# Nanobody edits at the pocket of steroid Delta-isomerase

The nanobody covered a largely hydrophobic pocket of an actinomycete steroid Delta-isomerase, a neighbouring hairpin and the C-terminal stretch. CDR3 reached into the pocket, while CDR2 lay along the terminal residues. All structures and binding effects here were computed, not measured.

Target sequence: MPTHEEIEKIVRRYLSAAAMGTGEEIADLYSPEATVEDPVGTPAHVGRDQIVEFYQSVRGGEREIELLTLRIAANTAAFHFRVTTKIDDTTVVVEPIDVMTFDDDARIVSMKAIWSPSDLQTQG

Starting nanobody: QVQLVESGGGLVQAGGSLRLSCAASGFSISDHIVGWYRQAPGKQRELVAAIAPNGSTNYADFVKGRFTISRGNAKNTVYLQMNSLSVEDTAVYYCATKRFLGSLFPGDEYWGQGTQVTVSS

The two are predicted to dock like this:
């Protein structure tokens, strides 16, 4: 079972890669047979090929990310964070809650992003 | 097929009003961020107003309270009410929508063909 410190390190790497890195860097944090459900209620992306494809359009510098709350217990992390994305002249904000489970090598095995389209905001 | 159709443009005297409509088909517009944009000849396209699924709105500075973006629940349509129009508002007006496929990035983007607004002095 990974330590609290190992899990927190991976969560922060995920957020850093989402803000400033690449989709491949995000996908590399997952186990080869992991699942991603983002948002919860949509079809899961299963395994490396589908996860890489899901993240392939992520480009660094297009969003700001702020970790608001992180909780870790056993092999599980739950965290609330704010994603601010600039699209042309429009700023879009969402504040998901993600739940991740980890294997013994501290790779993400399951990720569920809890948010709905009704949570999307626009800011001036 | 996925489609956005703008309507409501035309010729109007300065100080007048127009109401633009953006009707969506092939998808539910309520799950999308919808924006009105405009482009005058020789100028870059610019945001006029946007509305998010949670009801929040954003307006360009030049709007100065004259325009209101809104959503029609039953008609799968987004509106732009334009009041106190001036010659500087003359442009082709487009609606566009963005669907987020995940929380970290924009997804699909759809654009209408545009509707002409001409404001005469």
């Amino acid at each position: 079972m990974p330590t609290h410190e190992e899990i927190e390190k991976i969560v922060r790497r995920y957020l850093s890669a989402a803000a400033m890195g690449t989709g491949e860097e995000i996908a590399d944090l997952y186990s080869p047979e992991a699942t991603v459900e983002d948002p919860v209620g949509t079809p899961a992306h299963v395994g490396r090929d589908q996860i890489v494809e899901f993240y392939q359009s992520v480009r660094g510098g297009e969003r700001e990310i702020e970790l608001l709350t992180l909780r870790i217990a056993a092999n599980t992390a739950a965290f609330h964070f704010r994603v601010t994305t600039k699209i042309d002249d429009t700023t879009v904000v969402v504040e998901p809650i993600d739940v991740m489970t980890f294997d013994d090598d501290a790779r993400i095995v399951s990720m569920k992003a809890i948010w709905s389209p009704s949570d999307l905001q626009t800011q001036g | 097929q996925v489609q956005l159709v703008e309507s409501g443009g035309g010729l109007v005297q300065a100080g007048g009003s127009l109401r633009l409509s953006c009707a969506a088909s092939g998808f539910s517009i309520s799950d999308h961020i919808v924006g009105w944009y405009r482009q005058a000849p020789g100028k870059q396209r610019e945001l006029v107003a946007a509305i998010a699924p949670n009801g929040s709105t954003n307006y360009a500075d030049f709007v100065k309270g004259r325009f209101t973006i809104s959503r029609g629940n039953a008609k799968n349509t987004v509106y732009l009410q334009m009041n106190s129009l001036s010659v500087e508002d003359t442009a082709v007006y487009y609606c566009a929508t963005k669907r987020f496929l995940g929380s970290l990035f924009p997804g699909d983007e759809y654009w209408g063909q545009g509707t002409q607004v001409t404001v005469s002095s």

Each step edited the reference, meaning the best binder design up to that point.

## Step 1

The edits were F to Y at position 100 and S to L at position 103. F100 had touched target I87, V92 and L120, while S103 had hydrogen-bonded to target D38 beside P96 and W115. The predicted verdict was reduced binding. Y100 kept only target L120, and L103 met target Y14 and F81 but lost the D38 bonds. Either loss could have mattered.

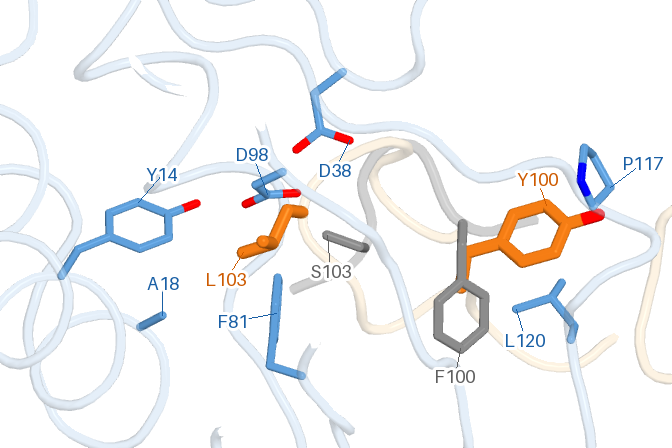
S to L at position 103 and F to Y at position 100 (old gray, new orange), with target D38, F81 and L120 in blue. Each close-up shows one of several predicted models, with close polar atoms joined by dashes; the text follows the consensus of the predictions, so the two can differ.

## Step 2

S to T at position 103, by target D38, came with L to V at position 104, where leucine had contacted target Y14, A18 and R63. With these edits, binding was predicted to be poorer. T103 held target D38 but lost W115, and V104 shifted toward target Y55 and V58, losing its backbone bond to R63. Beta-branched residues may have fitted this loop less well.

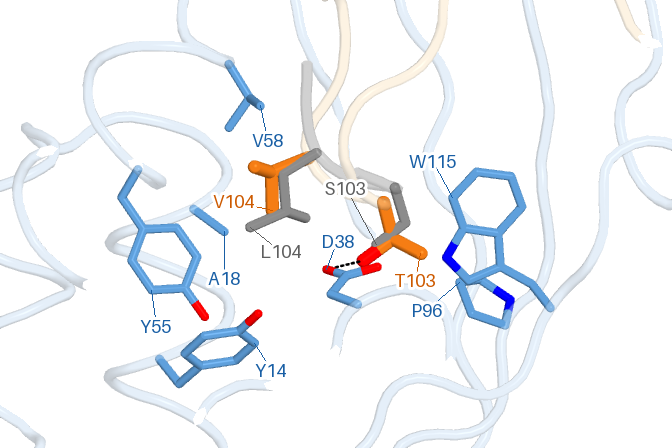
S to T at position 103 and L to V at position 104, near target D38 and Y55.

## Step 3

This step combined D to W at position 31, N to S at position 54 and S to T at position 56. The old residues had contacted target P117, Q121 and T122, respectively. The computed effect on binding was a reduction. W31 and T56 kept their partners and S54 bonded to the target L120 backbone, so the contacts did not explain the drop.

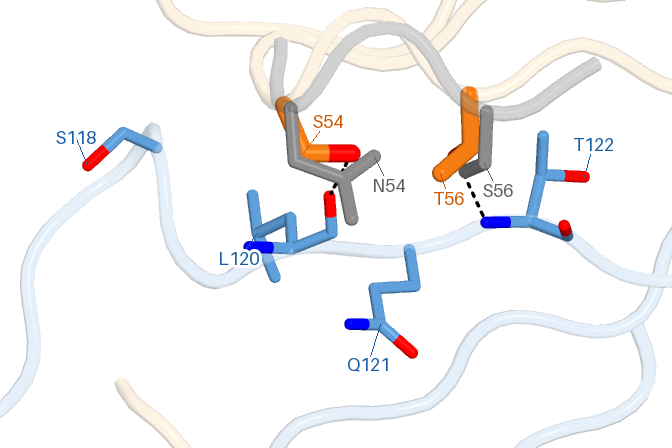
N to S at position 54 and S to T at position 56, near target L120 and T122.

## Step 4

N to S at position 54 and S to T at position 56 were made alone, replacing partners of target Q121 and T122. The predicted verdict was improved binding, and this became the reference. S54 added hydrogen bonds to the target L120 backbone, while T56 kept the bond to target T122 and met Q121, probably securing CDR2. The comparison traced the loss in step 3 to tryptophan at position 31.

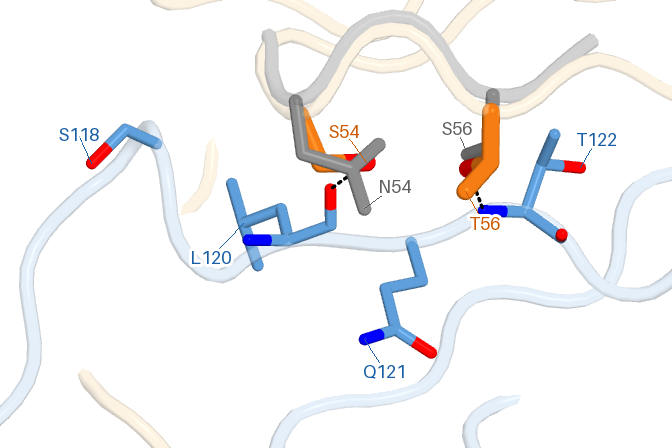
N to S at position 54 and S to T at position 56, along target L120, Q121 and T122.

## Step 5

The edits were F to Y at position 100, S to P at position 103 and E to D at position 109. The old residues had lain by target I87, D38 and D88, respectively. Binding was expected to be poorer. Y100 and P103 packed broadly, and D109 still faced a like charge. Proline's inability to donate hydrogen bonds to target D38 was a plausible cause.

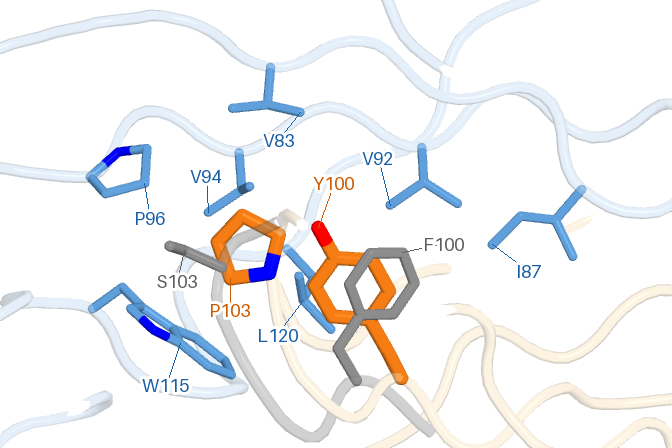
S to P at position 103 and F to Y at position 100, near target V94 and W115.

## Step 6

T to V at position 56 and N to P at position 58 replaced residues bonded to the target backbone at T122 and Q123. The modelled effect on binding was a large reduction. Both new residues only grazed the target, and framework contacts with target D89 and T90 vanished. Losing the polar side chains probably loosened this edge.

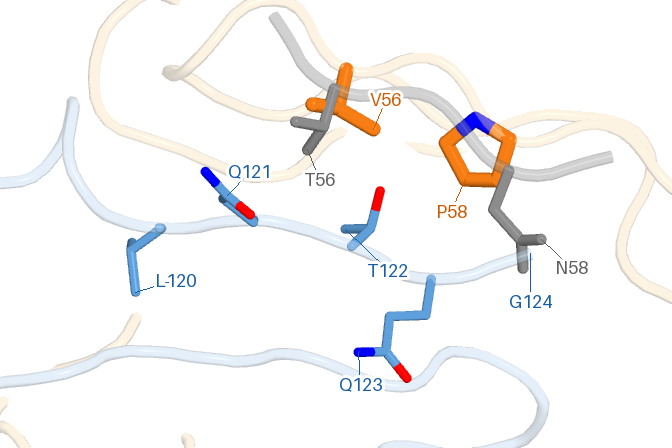
N to P at position 58 and T to V at position 56, near target T122 and Q123.

## Step 7

A to R at position 52 accompanied N to D at position 58. A52 had rested against target Q121 and T122, and N58 against target Q123 and G124. The predicted verdict was greatly reduced binding. No reliable pose emerged, so crowding by arginine remained a guess.

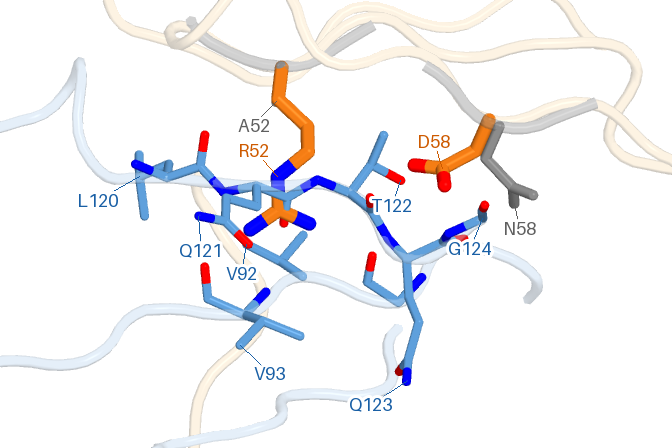
A to R at position 52 and N to D at position 58, overlaid on the reference pose near target Q121 through G124.

## Step 8

The edits were T to Y at position 56, L to N at position 104 and P to Q at position 106. T56 had bonded to target T122, L104 had packed against target A18 and Y55, and P106 against target I87. Binding was predicted to be much poorer. N104 gained a bond to target Y14 and Q106 kept its partner, but CDR2 lost bonds to target T122 and L120. Those losses, or burial of a polar amide, may have been responsible.

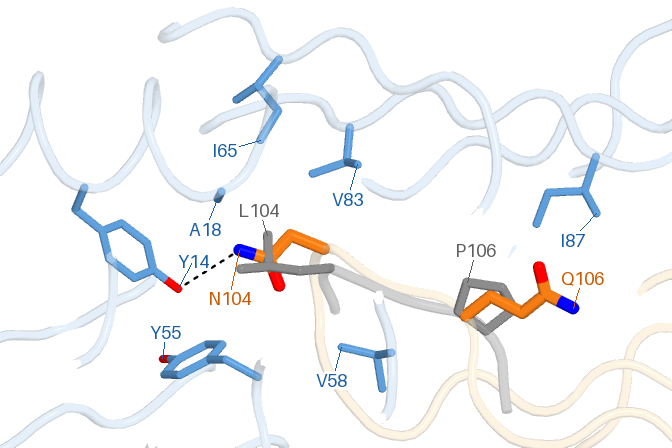
L to N at position 104 and P to Q at position 106, near target Y14 and I87.

## Step 9

G to Y at position 102 came with S to K at position 103. Glycine had only brushed the pocket, while serine had bonded to target D38. The computed effect on binding was a large reduction. Y102 met target D38, F54 and V58, and K103 formed salt bridges with target D38 and D98. The bridges probably could not repay the added bulk and buried charge.

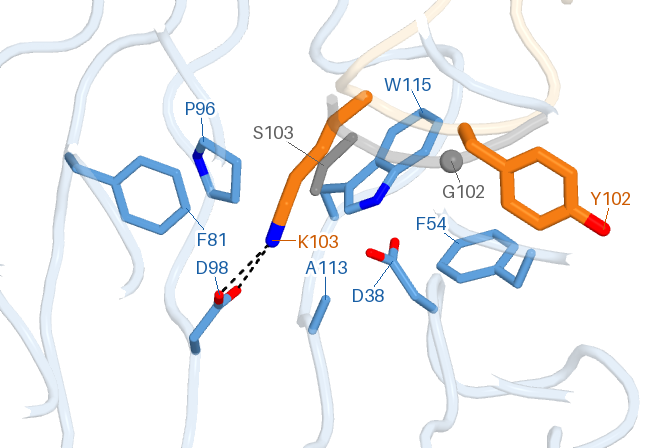
S to K at position 103 and G to Y at position 102, near target D38 and D98.

## Step 10

The edits were N to V at position 58 and F to Y at position 105. N58 had bonded to target Q123, and F105 had touched target F54, Y55 and V58. The predicted verdict was reduced binding. Valine kept the packing but lost the bond, while Y105 bonded to the target F54 backbone and left Y55. Either change could have been costly.

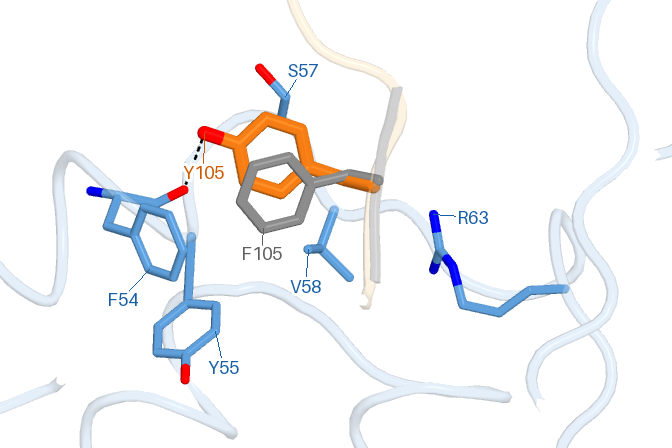
F to Y at position 105, near target F54, Y55 and S57.

## Step 11

D to L at position 31, beside target P117, joined L to E at position 104, beside target A18 and Y55. With both made, binding was expected to be much poorer. L31 kept its contact. E104 bonded to target Y14 but approached the acidic D38 and D98, suggesting repulsion inside the pocket.

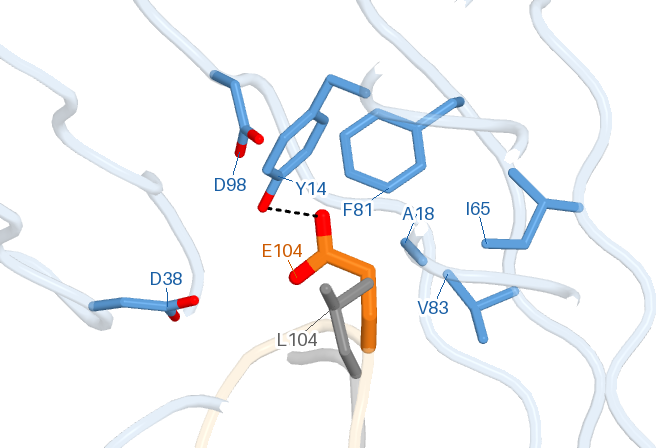
L to E at position 104, near target Y14, D38 and D98.

## Step 12

I to N at position 33 and L to Q at position 104 replaced residues touching target V92 and A18, respectively. The modelled effect on binding was a large reduction. The binder could not be placed with confidence, though the loss of hydrophobic packing was a plausible cause.

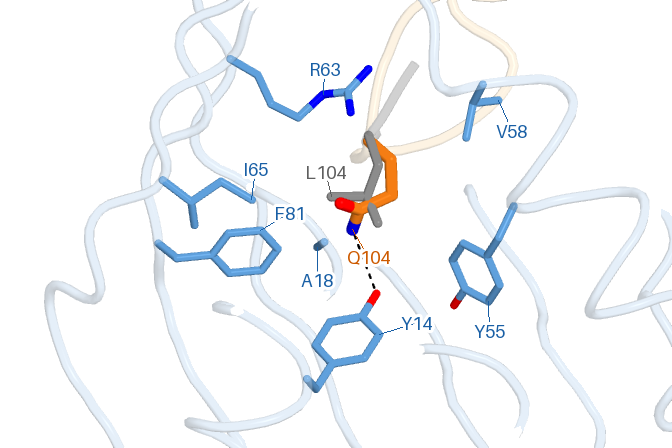
L to Q at position 104, with target Y14, A18 and Y55.

## Step 13

The edits were I to F at position 33, by target V92, and F to S at position 105, by target F54, Y55 and V58. The predicted verdict was reduced binding. F33 also reached target T90 and T122, but S105 made only a bond to the target F54 backbone. Serine may have left that hydrophobic wall uncovered.

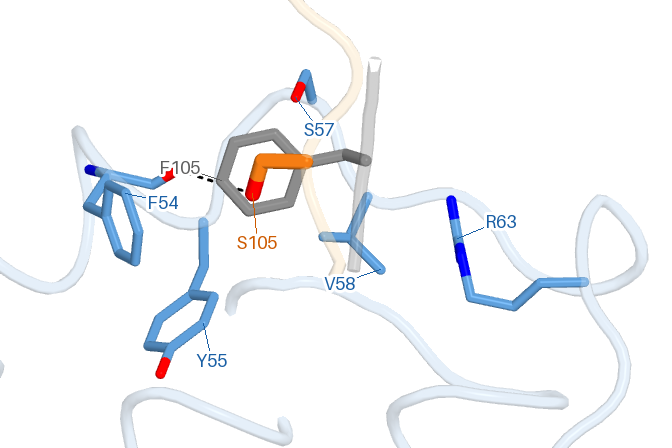
F to S at position 105, near target F54, Y55 and V58.

## Step 14

T to G at position 57 accompanied N to Q at position 58. T57 had made little contact, while N58 had bonded to target Q123. Binding was predicted to be comparable, and the reference stayed. Q58 bonded to target D89, T91 and T122, but CDR3 lost packing against target F54, V58 and I87, perhaps cancelling the gain.

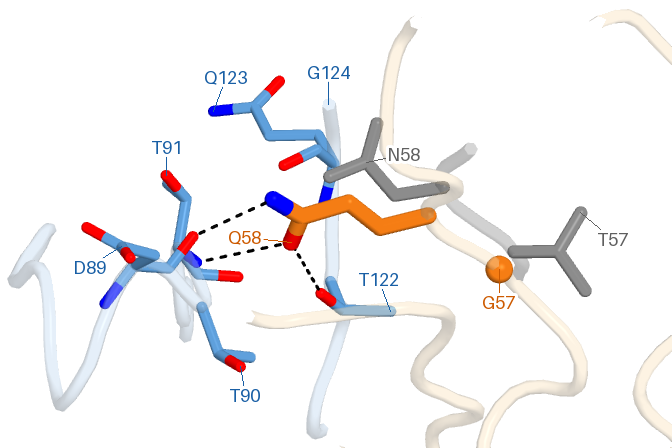
N to Q at position 58 and T to G at position 57, near target D89, T91 and T122.

## Step 15

The edits were H to Y at position 32, F to I at position 105 and D to E at position 108. Only F105 had made steady contact, with target F54, Y55 and V58. The computed effect on binding was an improvement, and all three edits entered the reference. I105 kept target F54 and Y55, the other two still lacked steady contact, and binder Y37 gained a bond to target D88. Isoleucine may have fitted the wall better, but its share was not isolated.

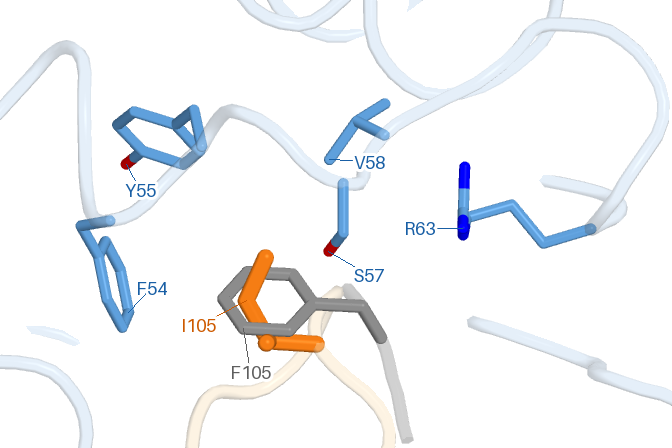
F to I at position 105, near target F54 and Y55.

## Step 16

V to A at position 34 came with K to R at position 98. V34 had no steady target contact, while K98 had touched target I87 and formed a salt bridge with D88. The predicted verdict was improved binding, and both edits were kept. R98 retained only target I87, and binder F100 regained target L120. With other contacts lost, the interface offered no clear explanation.

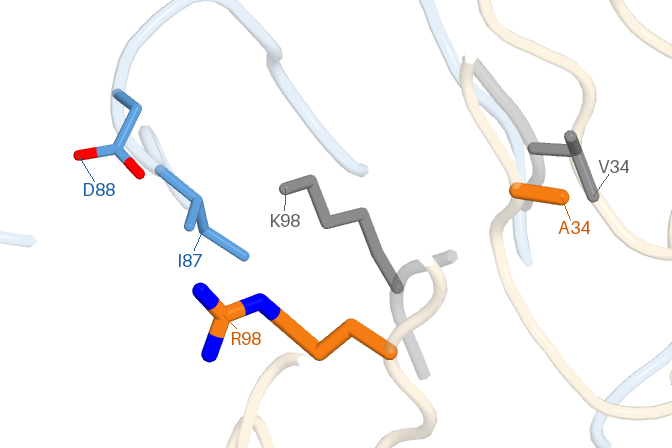
K to R at position 98 and V to A at position 34, with target I87 and D88.

## What the predictions favored

The best design came from step 16 and also carried the edits of steps 4 and 15. It was predicted to bind far better than the start, with a confidently modelled interface.

Final nanobody: QVQLVESGGGLVQAGGSLRLSCAASGFSISDYIAGWYRQAPGKQRELVAAIAPSGTTNYADFVKGRFTISRGNAKNTVYLQMNSLSVEDTAVYYCATRRFLGSLIPGEEYWGQGTQVTVSS

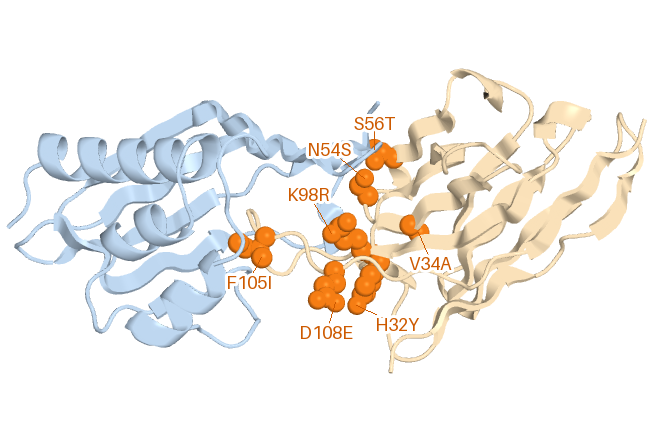
The final complex, with the target pale blue, the binder pale orange and changed side chains as orange spheres.

In the pocket, the predictions favored a small hydrogen-bond donor at binder position 103, with serine facing target D38, followed by hydrophobic L104 and I105. Binder I33, R98, F100 and P106 covered the target hairpin around I87 and V92. Along the target's C-terminal stretch, they favored a small A52 and polar residues able to bond to the backbone: S54, T56, and asparagine or possibly glutamine at position 58.

The predictions argued against tryptophan at binder position 31, bulk at 102 and 103, polar or charged residues at 104, hydroxyl groups at 105, and loss of hydrogen bonding at 56 and 58. Except for the tryptophan, these cautions were inferred from combined edits.